The binder covered a patch on a flavodoxin family protein from Dehalococcoidia, made up of exposed aromatic and aliphatic side chains, neighbouring loops and several basic residues.

Target sequence: MKALVVYDSMYGNTEQIATAIGSGITGDVSVLRAGEVEPQQLEAIDLLVVGSPTQAGRATMPVQTFLSEVAAPAVKGVRVAAFDTRIPTKWVMIFGYAAGRIARSLKNSGGNLVAAPEPFFVNGKEGPLQDGELGRASSWGKTVAGS

The starting binder, a three-helix minibinder of 85 residues: QLFFDFEDEEDEEYFEKVKKNAKKVVKELEEEYESNGGPFISDEDEYMYNLIKEYLDKVEKNDDDDDYQFEKLLKLIKKFQKYFN

Folding the sequences together gives this model.
């Protein structure tokens, strides 16, 4: 299996999650920041996982740019999954979440969405991650890869 | 500062989703308040209830003015950012 995990991270929390997801995937896995992905790195991939912190219901601009300019022309027929990091307060839900928007973008571009958008929880804007989220991220990576 | 791209076809759908979610949260808080006989469980819940309720009242009174609704949505987002910083 050849997989690519693409993320952006402002405080390190989403980077830790992306790295943990990649560690759960068996095979040839690359974990890259959205701004660092070259289009040829999407050639012949079996799985694309994209994640971002949630910023008022949206992914960060680097992830939005990656989705529109790099992923959109390349993901037709590719298995795709989306995740975000979020604060677990009821008020944040009002604006929605980055993972849902990422998943919709990937699906609209022809990707085969293999899992529901997955949340990972931080205790505050700058973290830290809630206890157990790295282990859960690794397990989710294994599940997504086996789908 | 948040950068919103409201020039795509999803902007109107997004406004409706935010209003729907805000109404749901307000309803849940009102039910908790009534069930407990007041006050709100926390100062955060009270602050956020009043903030979201004010937003909803303003946008419902001006449901035919897209620029006004956009302005109020941005103001709500900025207040959330300020509160959680």
């Amino acid at each position: 299996m050849k997989a690519l995990v693409v993320y952006d991270s402002m405080y390190g929390n989403t980077e830790q999650i992306a790295t943990a997801i990649g560690s759960g995937i068996t095979g040839d896995v690359s974990v890259l920041r959205a701004g660092e992905v070259e289009p040829q790195q999407l050639e012949a991939i079996d799985l694309l996982v994209v994640g971002s912190p949630t910023q008022a219901g949206r992914a960060t601009m680097p992830v939005q740019t990656f989705l529109s300019e790099v992923a959109a022309p390349a993901v037709k027929g590719v298995r795709v999954a989306a995740f975000d990091t979020r604060i677990p307060t009821k008020w944040v839900m009002i604006f929605g979440y980055a993972a849902g928007r990422i998943a919709r973008s990937l699906k609209n571009s022809g990707g085969n969405l293999v899992a529901a958008p997955e949340p990972f929880f931080v205790n505050g804007k700058e973290g830290p991650l809630q206890d157990g989220e790295l282990g859960r991220a690794s397990s989710w990576g294994k599940t997504v890869a086996g789908s | 500062q948040l950068f919103f791209d409201f020039e795509d076809e999803e902007d109107e759908e997004y406004f409706e989703k935010v209003k729907k979610n805000a109404k749901k949260v307000v309803k849940e808080l009102e039910e908790e308040y009534e069930s407990n006989g007041g006050p709100f469980i926390s100062d955060e819940d009270e602050y956020m209830y009043n903030l979201i309720k004010e937003y909803l009242d303003k946008v419902e009174k001006n449901d035919d003015d897209d620029d006004y609704q956009f302005e109020k949505l941005l103001k709500l987002i900025k207040k959330f950012q300020k509160y959680f910083n």

All structures and binding effects here came from computation, not experiment.

## Candidate 1

Changing Glu32 to Thr in the binder's first helix was predicted to diminish binding sharply. Glu32 had only grazed the target's Lys90, too little to explain the result, and the variant could not be placed reliably.

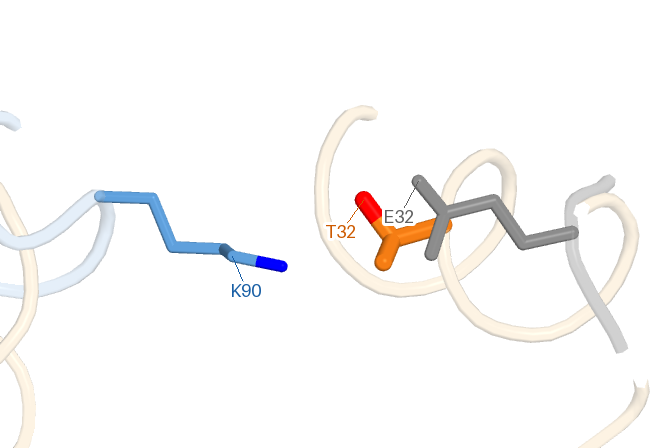
Glu32 to Thr on the earlier pose near Lys90, with the old side chain gray, the new one orange and target residues blue. Dashes in these pictures mark polar contacts in a single prediction; some don't hold up in repeat predictions, and the text doesn't count them.

## Candidate 2

With Glu44 to Lys and Asp45 to Phe in helix 2, the design ranked far lower. Glu44 had hydrogen-bonded to the target's Trp91, and Asp45 had formed a salt bridge with its Lys90. No trustworthy pose emerged, but removing two acids and adding a positive charge near a lysine was plausibly unfavorable.

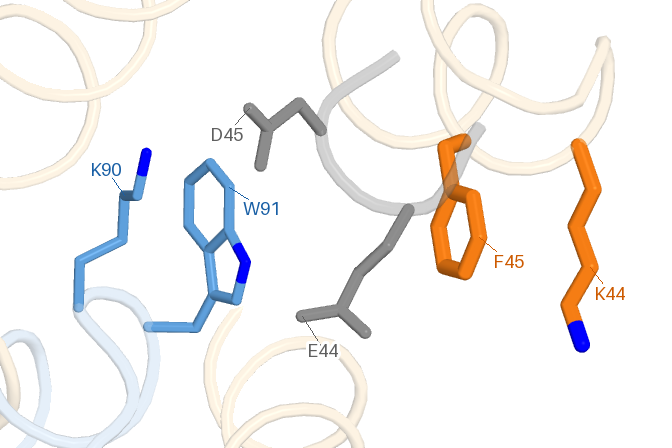
Glu44 to Lys and Asp45 to Phe on the earlier pose, with the target's Lys90 and Trp91.

## Candidate 3

Val18 to Ser and Ser35 to Ala, both in helix 1, left the ranking essentially unchanged. Val18 had rested against the target's Phe95, whereas Ser18 hydrogen-bonded to its Ile94 backbone. Position 35 made no lasting contact. The binder shifted, gaining salt bridges but losing two other backbone hydrogen bonds, which may have cancelled out. The starting design remained the current lead.

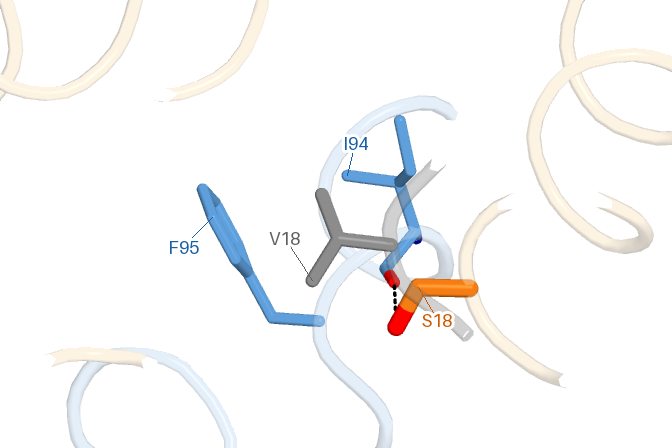
Val18 to Ser beside the target's Ile94 and Phe95.

## Candidate 4

Lys17 to Glu together with Val18 to Ser was predicted to boost binding. Lys17 had sat near the target's Arg104, like charge against like. In the shifted pose, Glu17 formed salt bridges with both Arg101 and Arg104, while Ser18 again bonded to the Ile94 backbone. Since Ser18 had brought no gain in candidate 3, the charge reversal was the likelier cause. Both substitutions were kept.

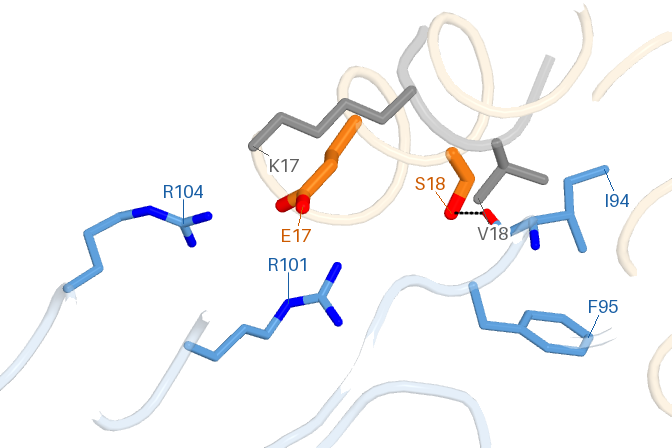
Lys17 to Glu and Val18 to Ser, with the target's Ile94, Phe95, Arg101 and Arg104.

## Candidate 5

The modelled interface deteriorated badly with Glu44 to Thr and Met48 to His. Both original helix 2 residues had leaned on the target's Trp91. The variant's placement was uncertain, but shorter threonine and polar histidine may have covered that ring poorly.

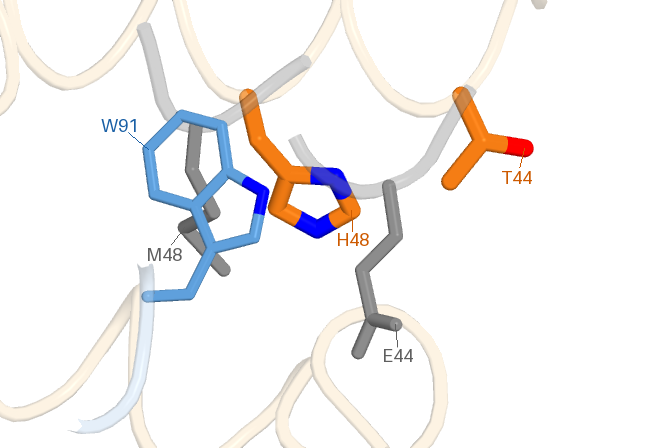
Glu44 to Thr and Met48 to His near the target's Trp91.

## Candidate 6

Glu28 to Lys in helix 1 and Lys79 to Asp in helix 3 ranked far below the current lead, without a dependable pose. Glu28 had touched the target's Met93, while Lys79 had no regular partner. A new positive charge near the target's Lys90 may have hurt, though neither substitution was tried alone.

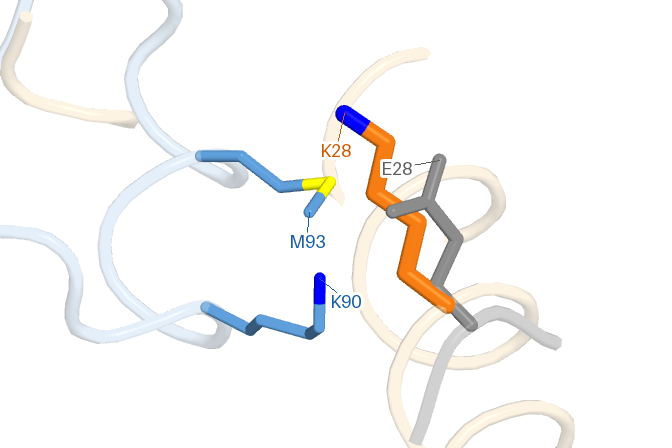
Glu28 to Lys on the earlier pose, with the target's Lys90 and Met93.

## Candidate 7

A design carrying Leu2 to Met in the N-terminal loop and Lys58 to Tyr in helix 2 was predicted to bind better. Neither original residue had held a contact. Flexible Met2 now reached the target's Gln55 and Ala56, while Tyr58 stayed out of the interface. The pose moved, restoring the salt bridge from binder Asp45 to Lys90 and bringing Leu29 against Trp91, so the benefit may have been partly indirect. This became the current lead.

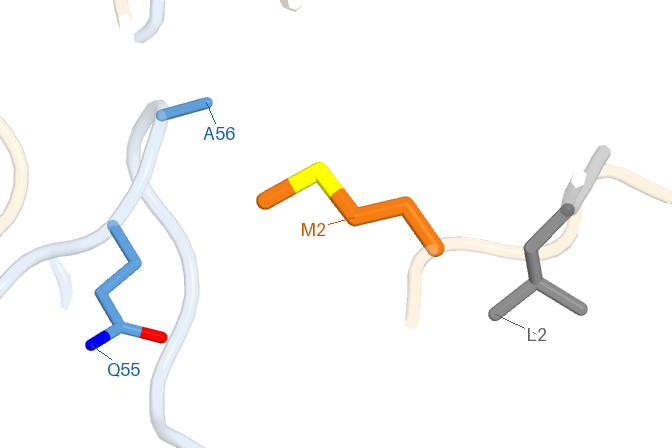
Leu2 to Met by the target's Gln55 and Ala56, with the old binder laid onto the new pose.

## Candidate 8

Ile77 to Gln in helix 3 and Phe84 to Asn just beyond it were predicted to diminish binding greatly. Ile77 had contacted the target's Ala56 and Phe95, and Phe84 had lain against Gln55 and Ala56. Polar amides probably replaced that hydrophobic packing poorly, although the variant gave no reliable pose.

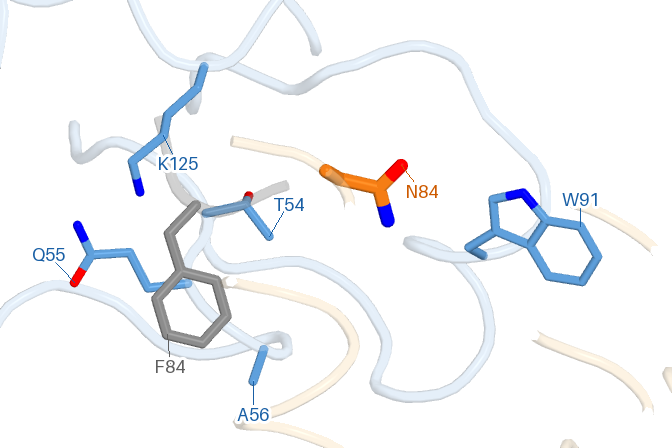
Phe84 to Asn on the earlier pose, with the target's Thr54, Gln55, Ala56, Trp91 and Lys125.

## Candidate 9

The ranking fell steeply with Lys82 to Leu and Tyr83 to Asn, at the end of helix 3. Tyr83 had spread across the target's Thr89, Trp91 and Val92, whereas Lys82 had merely brushed Ile87 and Lys125. Neither replacement held a contact, and the backbone hydrogen bond from binder Gln81 to Lys125 disappeared. Losing the tyrosine seemed the likelier problem.

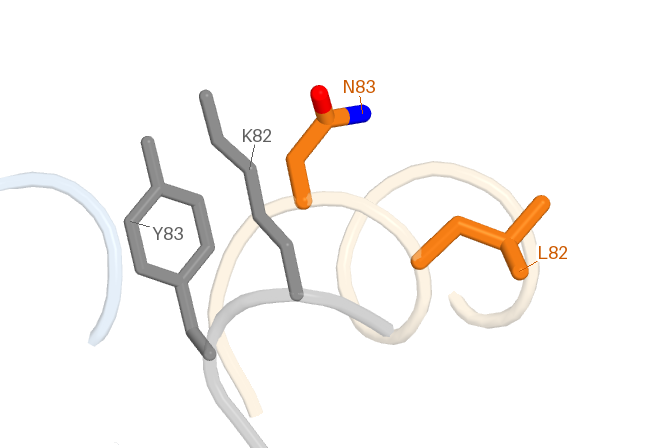
Lys82 to Leu and Tyr83 to Asn, with the old binder laid onto the new pose and no target residue close enough to draw.

## Candidate 10

Ile52 to Thr, alone in helix 2, improved the modelled interface and was carried forward. Isoleucine had pressed against the target's Trp91 and Ile94, which threonine hardly reached. Meanwhile, binder Ala22 gained contact with Ile94 and Val25 with Lys90. The smaller side chain may have let helix 1 settle closer.

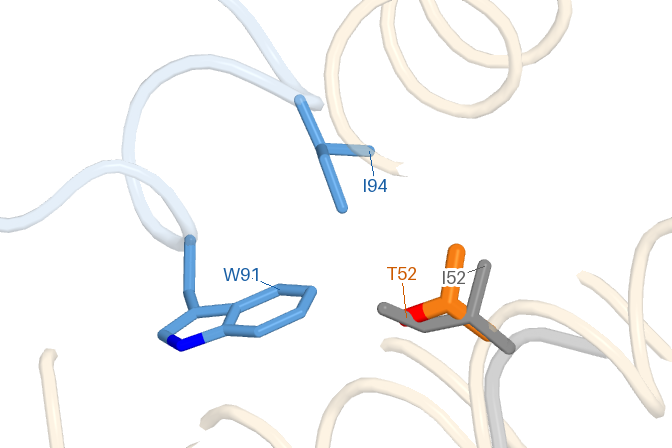
Ile52 to Thr beside the target's Trp91 and Ile94.

## Candidate 11

Combining Phe3 to Thr, Val25 to Leu, Met48 to Leu and Tyr83 to Phe gave much worse predicted binding. In helix 1, Val25 had touched the target's Lys90, Trp91 and Ile94, but Leu25 kept only Ile94. Phe83, lacking tyrosine's hydroxyl, lost that position's contacts with Ile87, Thr89, Trp91 and Val92. Leu48 still met Trp91, and Thr3 skimmed Arg58. Positions 25 and 83 were thus the main suspects.

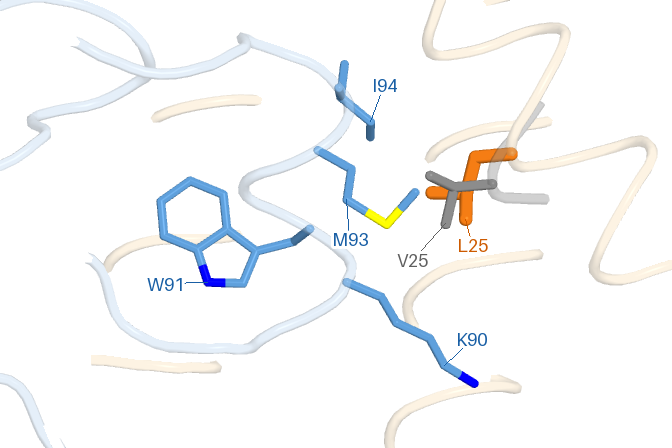
Val25 to Leu with the target's Lys90, Trp91, Met93 and Ile94.

## Candidate 12

Glu13 to Asp, Leu29 to Phe, Thr52 to Asn and Phe80 to Asp together ranked far lower, with no credible pose. Glu13 had paired with the target's Arg104, Leu29 had touched Lys90 and Trp91, and Thr52 had been marginal. Phe80, in helix 3, had nestled among Trp91, Ile94 and Phe95. Burying a charge there was probably costly, though the other substitutions could have contributed.

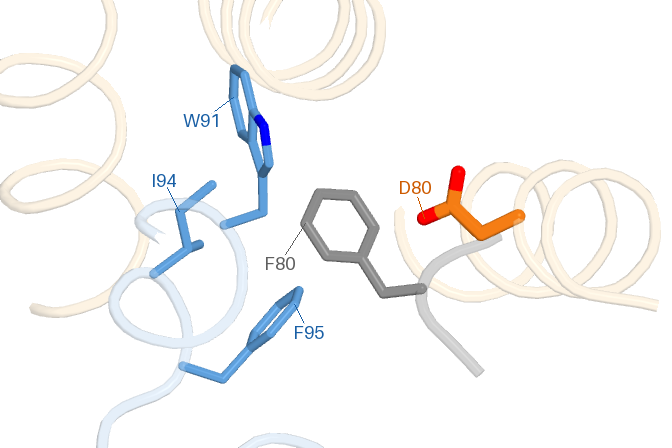
Phe80 to Asp on the earlier pose, with the target's Trp91, Ile94 and Phe95.

## Candidate 13

With Val25 to Leu and Tyr47 to Thr, the modelled interface deteriorated severely. Position 47, in helix 2, had no steady contact either way. In a shifted pose, Leu25 met the target's Met93 and Ile94 but left Lys90 and Trp91. As in candidate 11, binder Leu29 lost those two residues as well, and Asp45 lost its hydrogen bond to Trp91. The repeated pattern suggested that leucine was too bulky at 25.

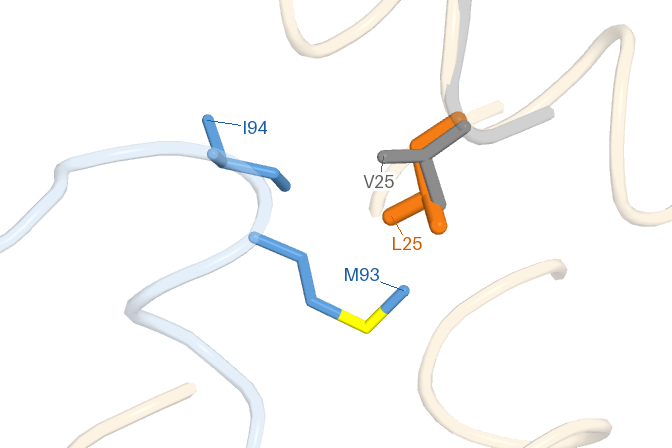
Val25 to Leu near the target's Met93 and Ile94, with the old binder laid onto the new pose.

## Candidate 14

Phe84 to Leu on its own was predicted to bind worse. Phenylalanine had lain against the target's Gln55 and Ala56, with its backbone bonded to Lys125. Leucine went to Trp91 and Val92 instead, and both positions 81 and 84 lost their Lys125 hydrogen bonds. Hydrophobicity alone apparently did not suffice to hold this tail in place.

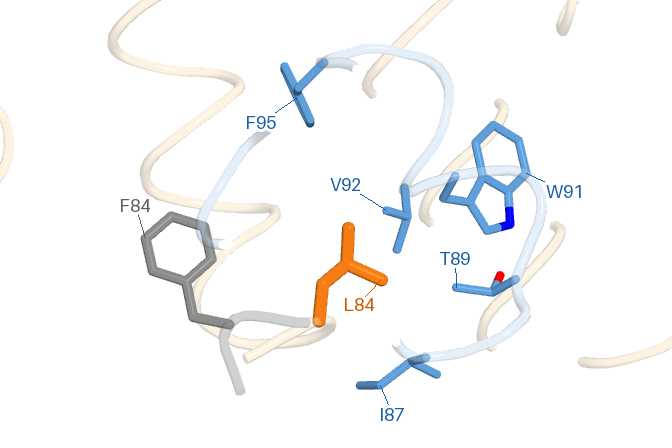
Phe84 to Leu with the target's Ile87, Thr89, Trp91, Val92 and Phe95, the old binder laid onto the new pose.

## Candidate 15

Phe3 to Thr, Phe4 to Leu, Lys20 to Ser and Leu29 to Val ranked higher as a set and became the current lead. In helix 1, Val29 preserved leucine's contacts with the target's Lys90 and Trp91, and Ser20 had no steady partner. Thr3 and Leu4 only skimmed Arg58, and binder Glu17 lost its salt bridge to Arg104. These contacts did not explain the gain.

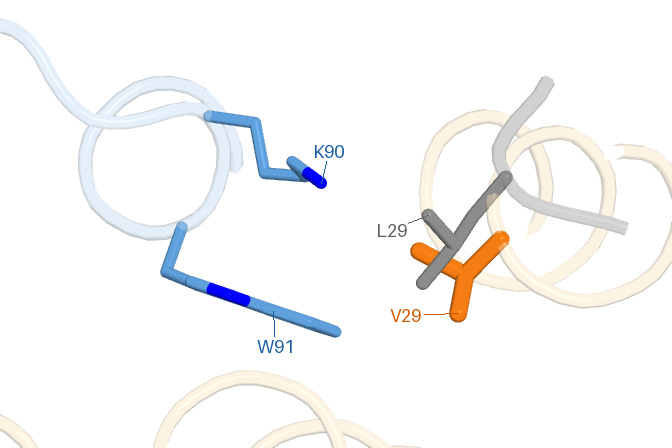
Leu29 to Val beside the target's Lys90 and Trp91.

## Candidate 16

Tyr14 to Gln, Glu44 to Tyr, Asp45 to Ala and Gln81 to Met were predicted to diminish binding substantially. In helix 1, Tyr14 had bonded to the target's Ala56 backbone and lain against Arg58, Phe95 and Arg101. Gln14 found hydrogen bonds to Arg58 and the Phe95 backbone but stayed packed only against Arg101. Ala45 gave up the Lys90 salt bridge and Trp91 hydrogen bond, while Tyr44 remained peripheral. Met81 touched Ala56, but its backbone no longer bonded to Lys125. Any of these losses could have mattered.

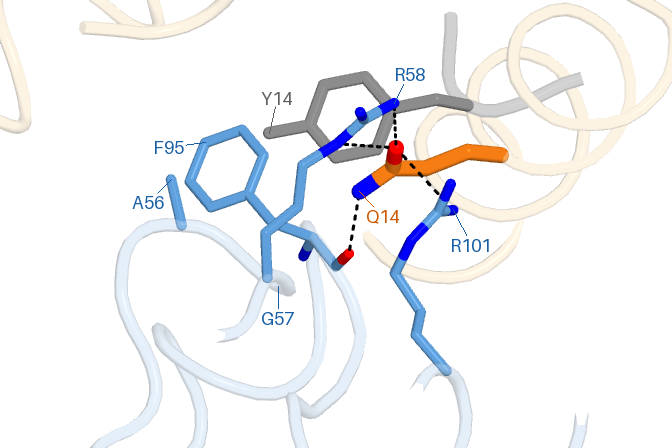
Tyr14 to Gln with the target's Ala56, Gly57, Arg58, Phe95 and Arg101.

## What the predictions favored

Candidate 15 was the best overall, ranking far above the start with a confidently modelled interface.

Its sequence: QMTLDFEDEEDEEYFEESKSNAKKVVKEVEEEYESNGGPFISDEDEYMYNLTKEYLDYVEKNDDDDDYQFEKLLKLIKKFQKYFN

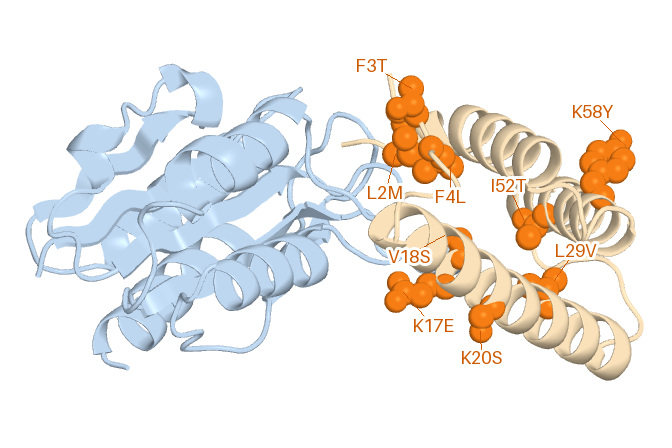
The final complex, with the target pale blue, the binder pale orange and side chains that differ from the start as orange spheres.

The predictions favored a close hydrophobic fit around the target's Trp91, Ile94 and Phe95, supplied by binder Val25, Val29, Met48, Ile77 and Phe80. Larger was not always better: the best design had compact valine at 25 and threonine at 52. Aromatic Tyr14, Tyr83 and Phe84 covered the flanks, while the C-terminal tail hydrogen-bonded to the target's Lys125 and, through Asn85, to Thr54 and Thr85.

Around that core, the models favored acids facing the target's basic residues: Asp11 with Arg58, Glu13 with Arg104, Glu17 with Arg101 and Asp45 with Lys90. Although mostly drawn from combined substitutions, the predictions argued against positive charge near those residues, losing the acid at 32 or 45, leucine at 25, polar residues at 77 or 80, and replacing Tyr83 or Phe84.